Q: The target is glutathione peroxidase from Pseudomonadota: MNDITQLPPFPDRLSVDPRSPYYNAAVLEHDVGIKLDNKERINVEEYCISEGWIKVAAGKARDRKGNPMTIKVKGKVEPFYR

The starting nanobody, numbered sequentially along its chain, is: QVQLVESGGGLVQAGGSLRLSCAASGSISGFFIMGWYRQAPGKERELVAAITYDGDTYYADSVKGRFTISRDNAKNTVYLQMNSLKPEDTAVYYCNFSLGSELSTDESDYSYWGKGTPVTVSS

Backbone model:
């Protein structure tokens, strides 16, 4: 696993959905926060640093495939460990 | 093929109200998300409000308590009731209908845009 003084580096793109190719269990086993334009955002389902966006869940509604409604919000993305 | 037509925009004094409508014509129905974006001069297009087929809603913080989104699934129509309008609400308002679960300004094969309806709120 990781040593006590070092956490896994954040990938450029990360999704909490285990079905996503951007899922990363090593990162997600930690308490991850996301800032967009220097303000922390909650309910983040996915981010991409290089493209500059996050996808946030909005409400409890799910489509027929079980996917939540998400809103793509552009800005400067900074993931961090709590 | 789907065409989205907005209506209800115009000029209104601050504190006033407008009701926007957007109807889809064509062979596609059952849109999961219907929403409204706006774009002010010199700014990027921003999400204002969205509503799912089942009636769950989302509002930008800047419009909460003043704007109400609703939809009529049988008519393939979304509405935006805009109350207590402020000059900063001045923008072109666009409706966006999506078959998928994501709202975004990016191009998609699963979402459709209206041509926009201008709203001007004078002080």
């Amino acid at each position: 696993m990781n040593d006590i003084t070092q956490l896994p580096p954040f990938p450029d793109r990360l999704s909490v959905d285990p079905r996503s190719p951007y899922y990363n269990a090593a990162v997600l086993e930690h308490d991850v926060g996301i800032k967009l334009d220097n303000k922390e955002r909650i309910n983040v389902e996915e981010y991409c640093i290089s493209e500059g966006w996050i996808k946030v869940a909005a409400g409890k509604a799910r489509d027929r495939k079980g996917n939540p409604m998400t809103i793509k919000v552009k800005g400067k993305v900074e993931p961090f460990y709590r | 093929q789907v065409q989205l037509v907005e209506s209800g925009g115009g000029l209104v004094q601050a504190g006033g109200s407008l009701r926007l409508s957007c109807a889809a014509s064509g062979s596609i129905s059952g849109f999961f998300i219907m929403g409204w974006y706006r774009q002010a001069p010199g700014k990027e297009r921003e999400l204002v409000a969205a509503i799912t087929y089942d009636g769950d809603t989302y509002y930008a913080d800047s419009v909460k308590g003043r704007f109400t989104i609703s939809r009529d699934n049988a008519k393939n129509t979304v509405y935006l009731q805009m109350n207590s309008l402020k000059p900063e609400d001045t923008a072109v308002y666009y409706c966006n209908f999506s078959l998928g679960s994501e709202l975004s300004t990016d191009e998609s094969d699963y979402s459709y845009w209206g041509k926009g309806t201008p709203v001007t709120v004078s002080s």

All structures and outcomes here come from computed predictions of the interface, not from measurements.

If D106G were made, would the predicted result be a stronger or weaker binder?

A: Weaker, in the prediction. The binder's Asp106, in CDR3, forms salt bridges with the target's Lys72 and Lys74. Glycine has no charge to offer them and makes the loop more flexible, either of which could explain why this mutant has no reliable pose. Asp106 stays.

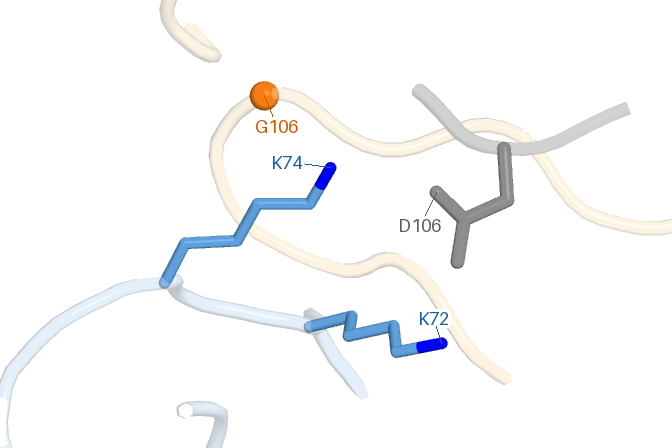
D106G is overlaid on the earlier design's pose near Lys72 and Lys74, with the old side chain gray, the new one orange and target residues blue. Dashes in these pictures mark polar contacts in a single prediction; the description keeps to bonds found in a majority of the models.

Q: Would E102F be expected to strengthen the binder's grip on the target?

A: No, the predicted grip weakens. The binder's Glu102, also in CDR3, lies against the target's Lys55 and pairs with its charge. Phenylalanine cannot form that salt bridge, and the complex becomes uncertain. This lysine seems to favor an acidic partner, and the starting design remains the best so far.

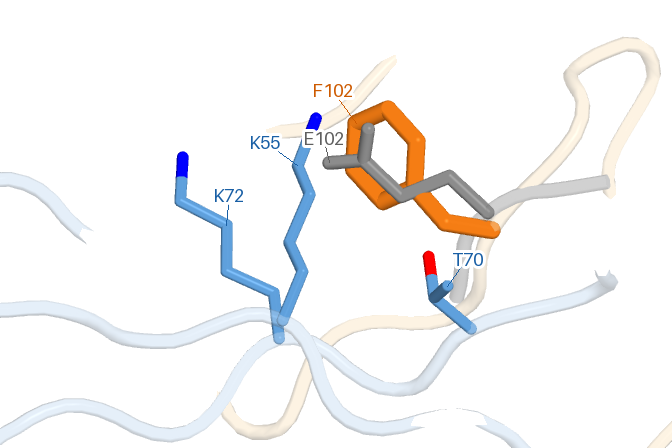
E102F is shown with the target's Lys55, Thr70 and Lys72.

Q: Does T52E/D56K/Y58D make the modelled binder stickier?

A: No, it is predicted to be less sticky and is dropped. In the binder's CDR2, Thr52 rests on the target's Ala61 and Met69, Asp56 hydrogen-bonds to the backbone of Ala61, and Tyr58 covers Ala58 and Ile71. The mutant has no dependable placement. Two new acids facing a nonpolar patch and a charge reversal are all plausible causes, but their effects cannot be separated.

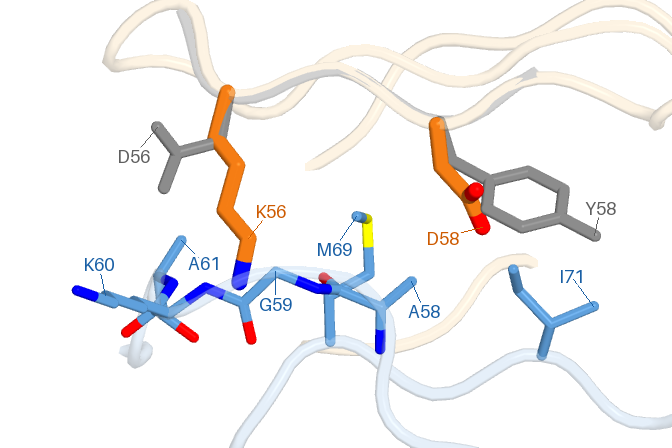
Y58D and D56K are overlaid on the earlier design's pose beside the target's Ala58, Ala61 and Ile71.

Q: Evaluate the effect of L103I on predicted affinity.

A: Predicted affinity decreases, so leucine stays. The binder's Leu103, in CDR3, makes backbone-to-backbone hydrogen bonds with the target's Thr70 and Lys72, as paired strands do. Isoleucine has the same backbone groups, yet no convincing pose emerges. The contacts do not explain this, though side-chain shape may affect how the loop sits.

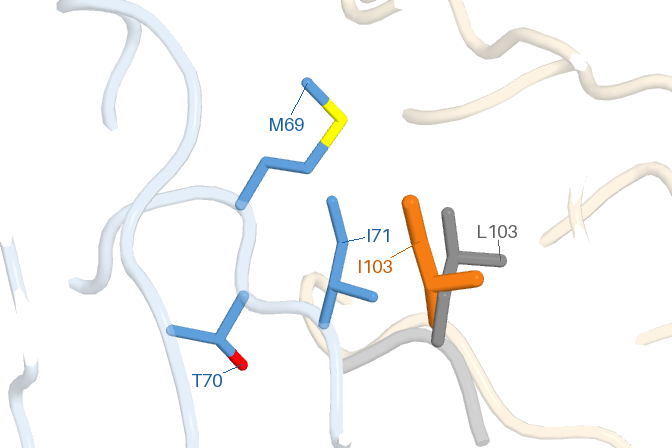
L103I is shown with the target's Met69, Thr70 and Ile71.

Q: Tell me plainly whether F32L/S101N/S104T helps or harms predicted binding.

A: It helps greatly in the prediction, and this becomes the best design so far. In the binder's CDR1, Phe32 lies against the target's Ala61, Arg62 and Asp63, whereas Leu32 meets Met69. In CDR3, Asn101 keeps the serine's hydrogen bonds to the target's Pro68 and Thr70 backbone, and trades contact with Asn67 for Asp63 and Met69. The binder's Thr104 touches the target's Lys72 as serine does.

Elsewhere, the binder's Tyr53 gains contact with Met69 as its Ile33 loses it, and its Glu102 no longer nestles against the target's Lys55. A better fit around the flexible, nonpolar methionine may account for the gain, but no single replacement can take the credit.

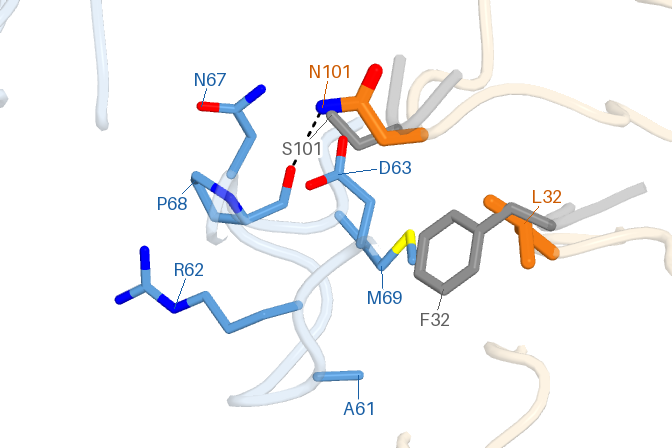
S101N and F32L are shown with the target's Ala61, Arg62, Asp63, Asn67, Pro68 and Met69.

Q: With T52F added, would you call the modelled binder stronger or weaker?

A: Much weaker, by prediction, so it is not kept. The binder's Thr52 now sits among the target's Ala58, Ala61 and Met69. Phenylalanine loses Ala61 and reaches Ile71, while the binder's Thr105 gains a hydrogen bond to the target's Lys74. The ring suits the nonpolar surroundings chemically but is probably too bulky.

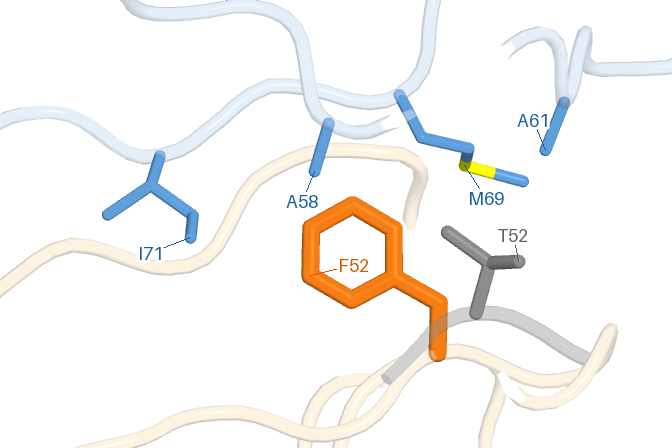
T52F is shown with the target's Ala58, Ala61, Met69 and Ile71.

Q: Would L32I strengthen the predicted grip?

A: No, the modelled grip weakens sharply, and Leu32 stays. Both side chains touch the target's Met69, but with isoleucine the binder's Tyr53 loses that contact. New hydrogen bonds from the binder's Asn101 and Thr105 to the target's Asp63 and Lys74 do not compensate. Branching closer to the backbone may disturb the fit around the methionine.

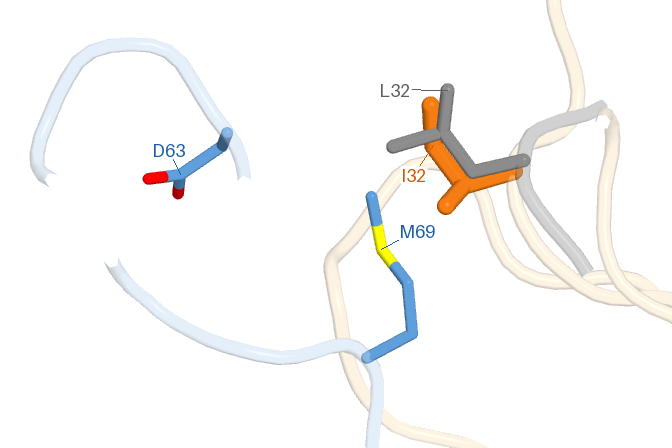
L32I is shown with the target's Asp63 and Met69.

Q: Is Y58I/N101M/T104W predicted to make the binder stickier?

A: No, far less sticky in the prediction, and it is discarded. In the best design so far, the binder's Tyr58 covers the target's Val56, Ala58 and Ile71, Asn101 hydrogen-bonds to the Pro68 and Thr70 backbone, and Thr104 touches Lys72. The mutant cannot be placed with confidence. Losing the ring, losing the amide or adding bulky tryptophan could each contribute.

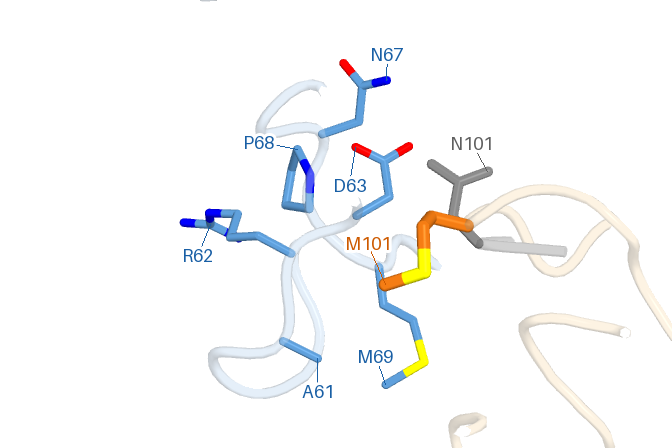
N101M is shown with the target's Asp63, Asn67, Pro68 and Met69.

Q: How does N101R affect computed affinity?

A: It has no discernible effect on computed affinity, so Asn101 remains. Arginine keeps the contacts with the target's Asp63, Met69 and Thr70, adds a salt bridge to Asp63, and hydrogen-bonds to the backbone of Asn67 instead of Pro68. The binder's Ile33 replaces its Leu32 against Met69, and its Thr105 bonds to the target's Lys74. The new charge pair may only repay the cost of ordering a long side chain and displacing water.

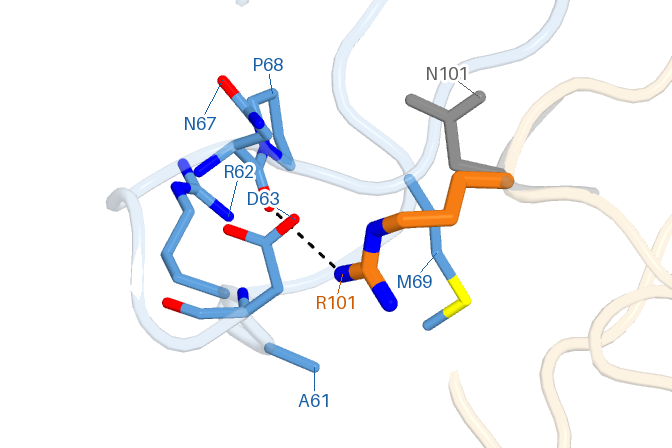
N101R is shown with the target's Asp63, Asn67, Pro68 and Met69.

Q: Does Y58V/L103Q/T104W help or harm modelled binding?

A: It harms predicted binding badly and is set aside. The binder's Tyr58 covers a nonpolar patch, Leu103 pairs with the target's Thr70 and Lys72 backbone, and Thr104 touches Lys72. With all three replaced, no trustworthy pose remains. Tryptophan at binder position 104 again accompanies a large loss, but its share is unknown.

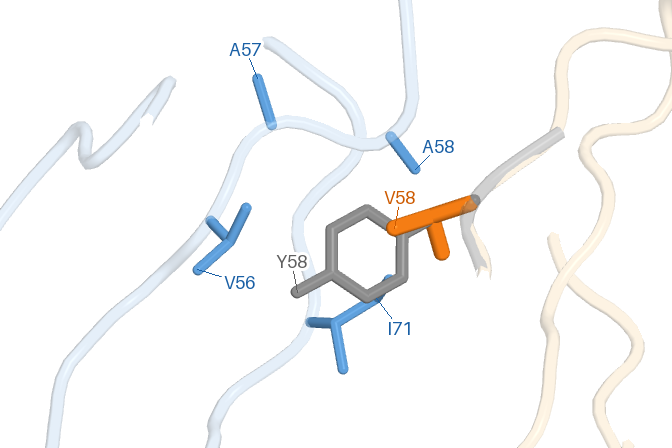
Y58V is overlaid on the earlier design's pose beside the target's Val56, Ala57, Ala58 and Ile71.

Q: If T52Y/D56E/L103F were made, would you expect a stronger or weaker binder?

A: Much weaker, as predicted, and the best design so far is unchanged. The binder's Thr52 fits by the target's Ala58, Ala61 and Met69, Asp56 hydrogen-bonds to the Lys60 and Ala61 backbone, and Leu103 pairs with the target's strand. All three grow, and the binding arrangement becomes uncertain. Crowding would agree with T52F, though any of them could be responsible.

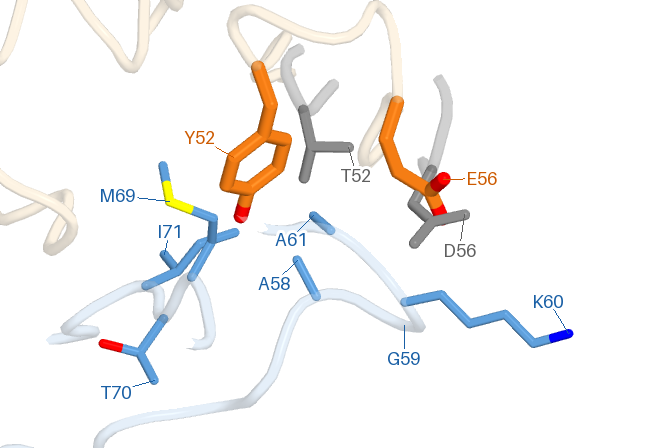
T52Y and D56E are shown with the target's Ala58, Lys60, Ala61 and Met69.

Q: Would T104S tighten the modelled grip?

A: No, predicted binding stays roughly where it is, and Thr104 is retained. Serine touches the target's Lys72 just as threonine does, and the binder's Thr105 adds a hydrogen bond to the target's Lys74. Because this reverses S104T at little cost, the earlier large gain probably comes from F32L, S101N or both.

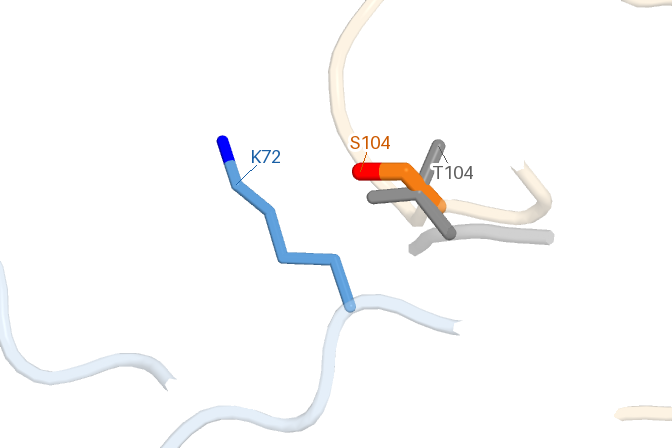
T104S is shown with the target's Lys72.

Q: Does D56M make the binder stickier in the prediction?

A: No, it is modelled as less sticky, so Asp56 stays. Methionine still touches the target's Gly59 but loses the hydrogen bonds to the Lys60 and Ala61 backbone. The binder's Leu47, Thr52 and Tyr58 also lose the target's Ile71, Met69 and Val56, respectively, though Tyr58 gains Val73. The short carboxylate appears to anchor CDR2 to this target loop.

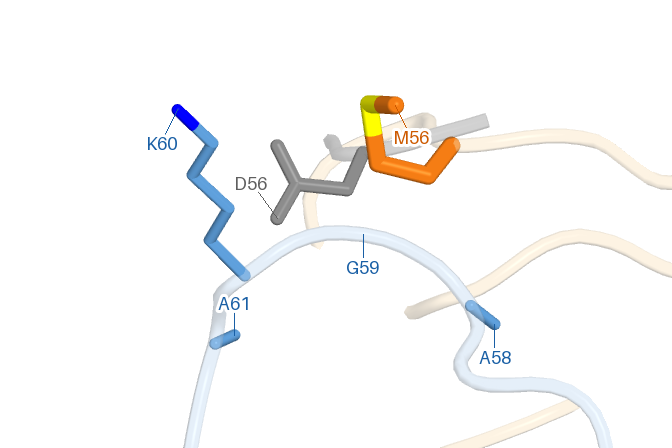
D56M is shown with the target's Gly59, Lys60 and Ala61.

Q: Evaluate the effect of D54N on modelled affinity.

A: Modelled affinity increases, making this the best design so far. At binder position 54, in CDR2, both aspartate and asparagine only graze the target's Ala61, so the contacts offer no explanation. A neutral amide may be easier than a charge to accommodate at the interface's edge.

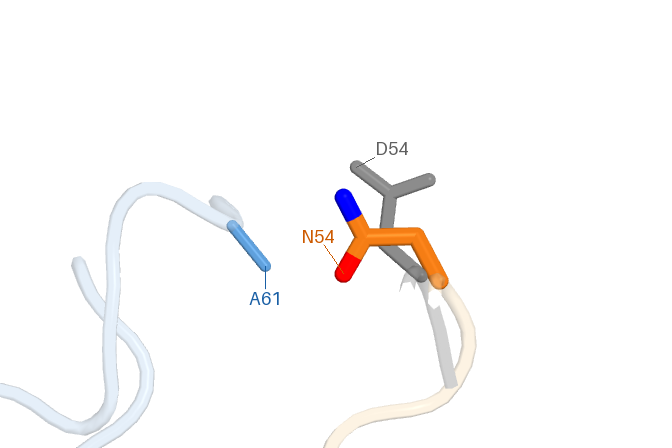
D54N is shown with the target's Ala61.

Q: Is Y58L predicted to help or harm binding?

A: Neither, really, in the prediction, and Tyr58 is kept. Leucine covers the same target residues, Val56, Ala58 and Ile71, and the binder's Leu103 gains contact with Ile71. This patch seems to need nonpolar coverage more than it needs an aromatic ring.

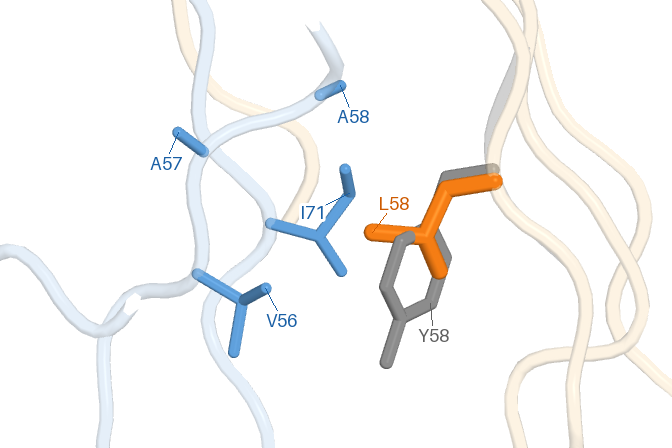
Y58L is shown with the target's Val56, Ala57, Ala58 and Ile71.

Q: Would T52V give a stronger or weaker binder in the model?

A: Stronger, by prediction, and it joins the best design so far. Valine keeps threonine's contacts with the target's Ala58 and Met69, though not Ala61. Swapping a hydroxyl for a methyl probably suits this nonpolar spot while avoiding the bulk of phenylalanine.

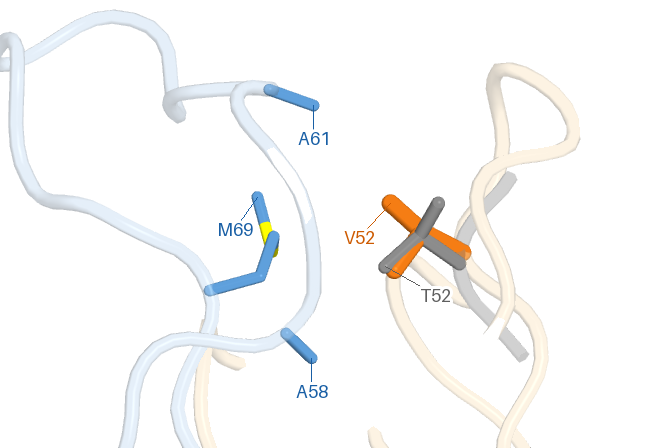
T52V is shown with the target's Ala58, Ala61 and Met69.

Q: Would S111N strengthen the computed grip?

A: Yes, predicted binding strengthens, and the replacement is kept. Neither serine nor asparagine at this binder CDR3 position makes steady contact with the target. The binder's Glu102 does gain a hydrogen bond to the target's Thr70, so the effect may be indirect, through the loop's shape.

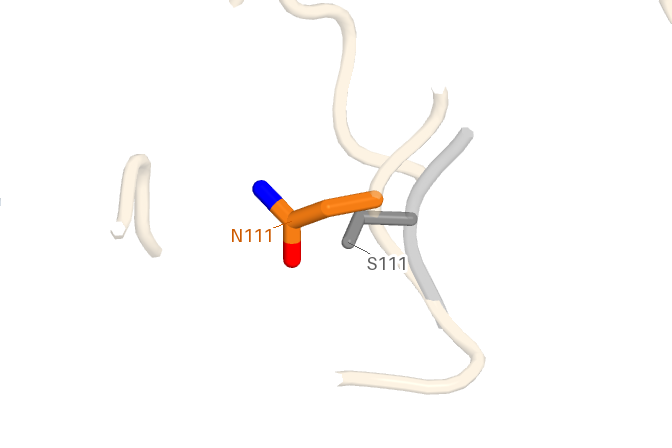
S111N is shown with no target residue close enough to be drawn.

Q: Which design is best overall?

A: The one carrying F32L/T52V/D54N/S101N/S104T/S111N, which has a confidently modelled interface and is predicted to bind far better than the start.

Its sequence is: QVQLVESGGGLVQAGGSLRLSCAASGSISGFLIMGWYRQAPGKERELVAAIVYNGDTYYADSVKGRFTISRDNAKNTVYLQMNSLKPEDTAVYYCNFSLGNELTTDESDYNYWGKGTPVTVSS

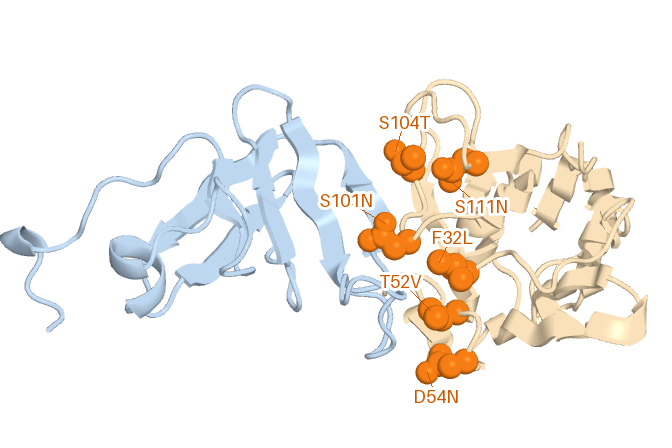
The final complex shows the target in pale blue, the binder in pale orange and the side chains that differ from the start as orange spheres.

Q: What does this target want from a binder?

A: The predictions favor a CDR3 that pairs backbone to backbone with the target's Thr70 and Lys72, with leucine at binder position 103 and asparagine or arginine at 101. They favor acids at binder positions 102 and 106, facing the target's Lys55, Lys72 and Lys74, and aspartate at 56 for the Lys60 and Ala61 backbone. The binder's framework Asp61 also pairs with the target's Lys39, though its importance is untested.

Around the target's Met69, Ala58 and Ile71, they favor well-fitted nonpolar side chains: the binder's Leu32 and Val52, tyrosine or leucine at 58, and supporting contacts from Ile33, Leu47 and Tyr53. Asparagine is preferred at binder positions 54 and 111, and serine or threonine serves at 104.

They argue against removing the acids at binder positions 56, 102 and 106, putting a large ring at 52, or swapping leucine for isoleucine at 32 or 103. Extra hydrogen bonds or salt bridges alone do not guarantee better predicted binding.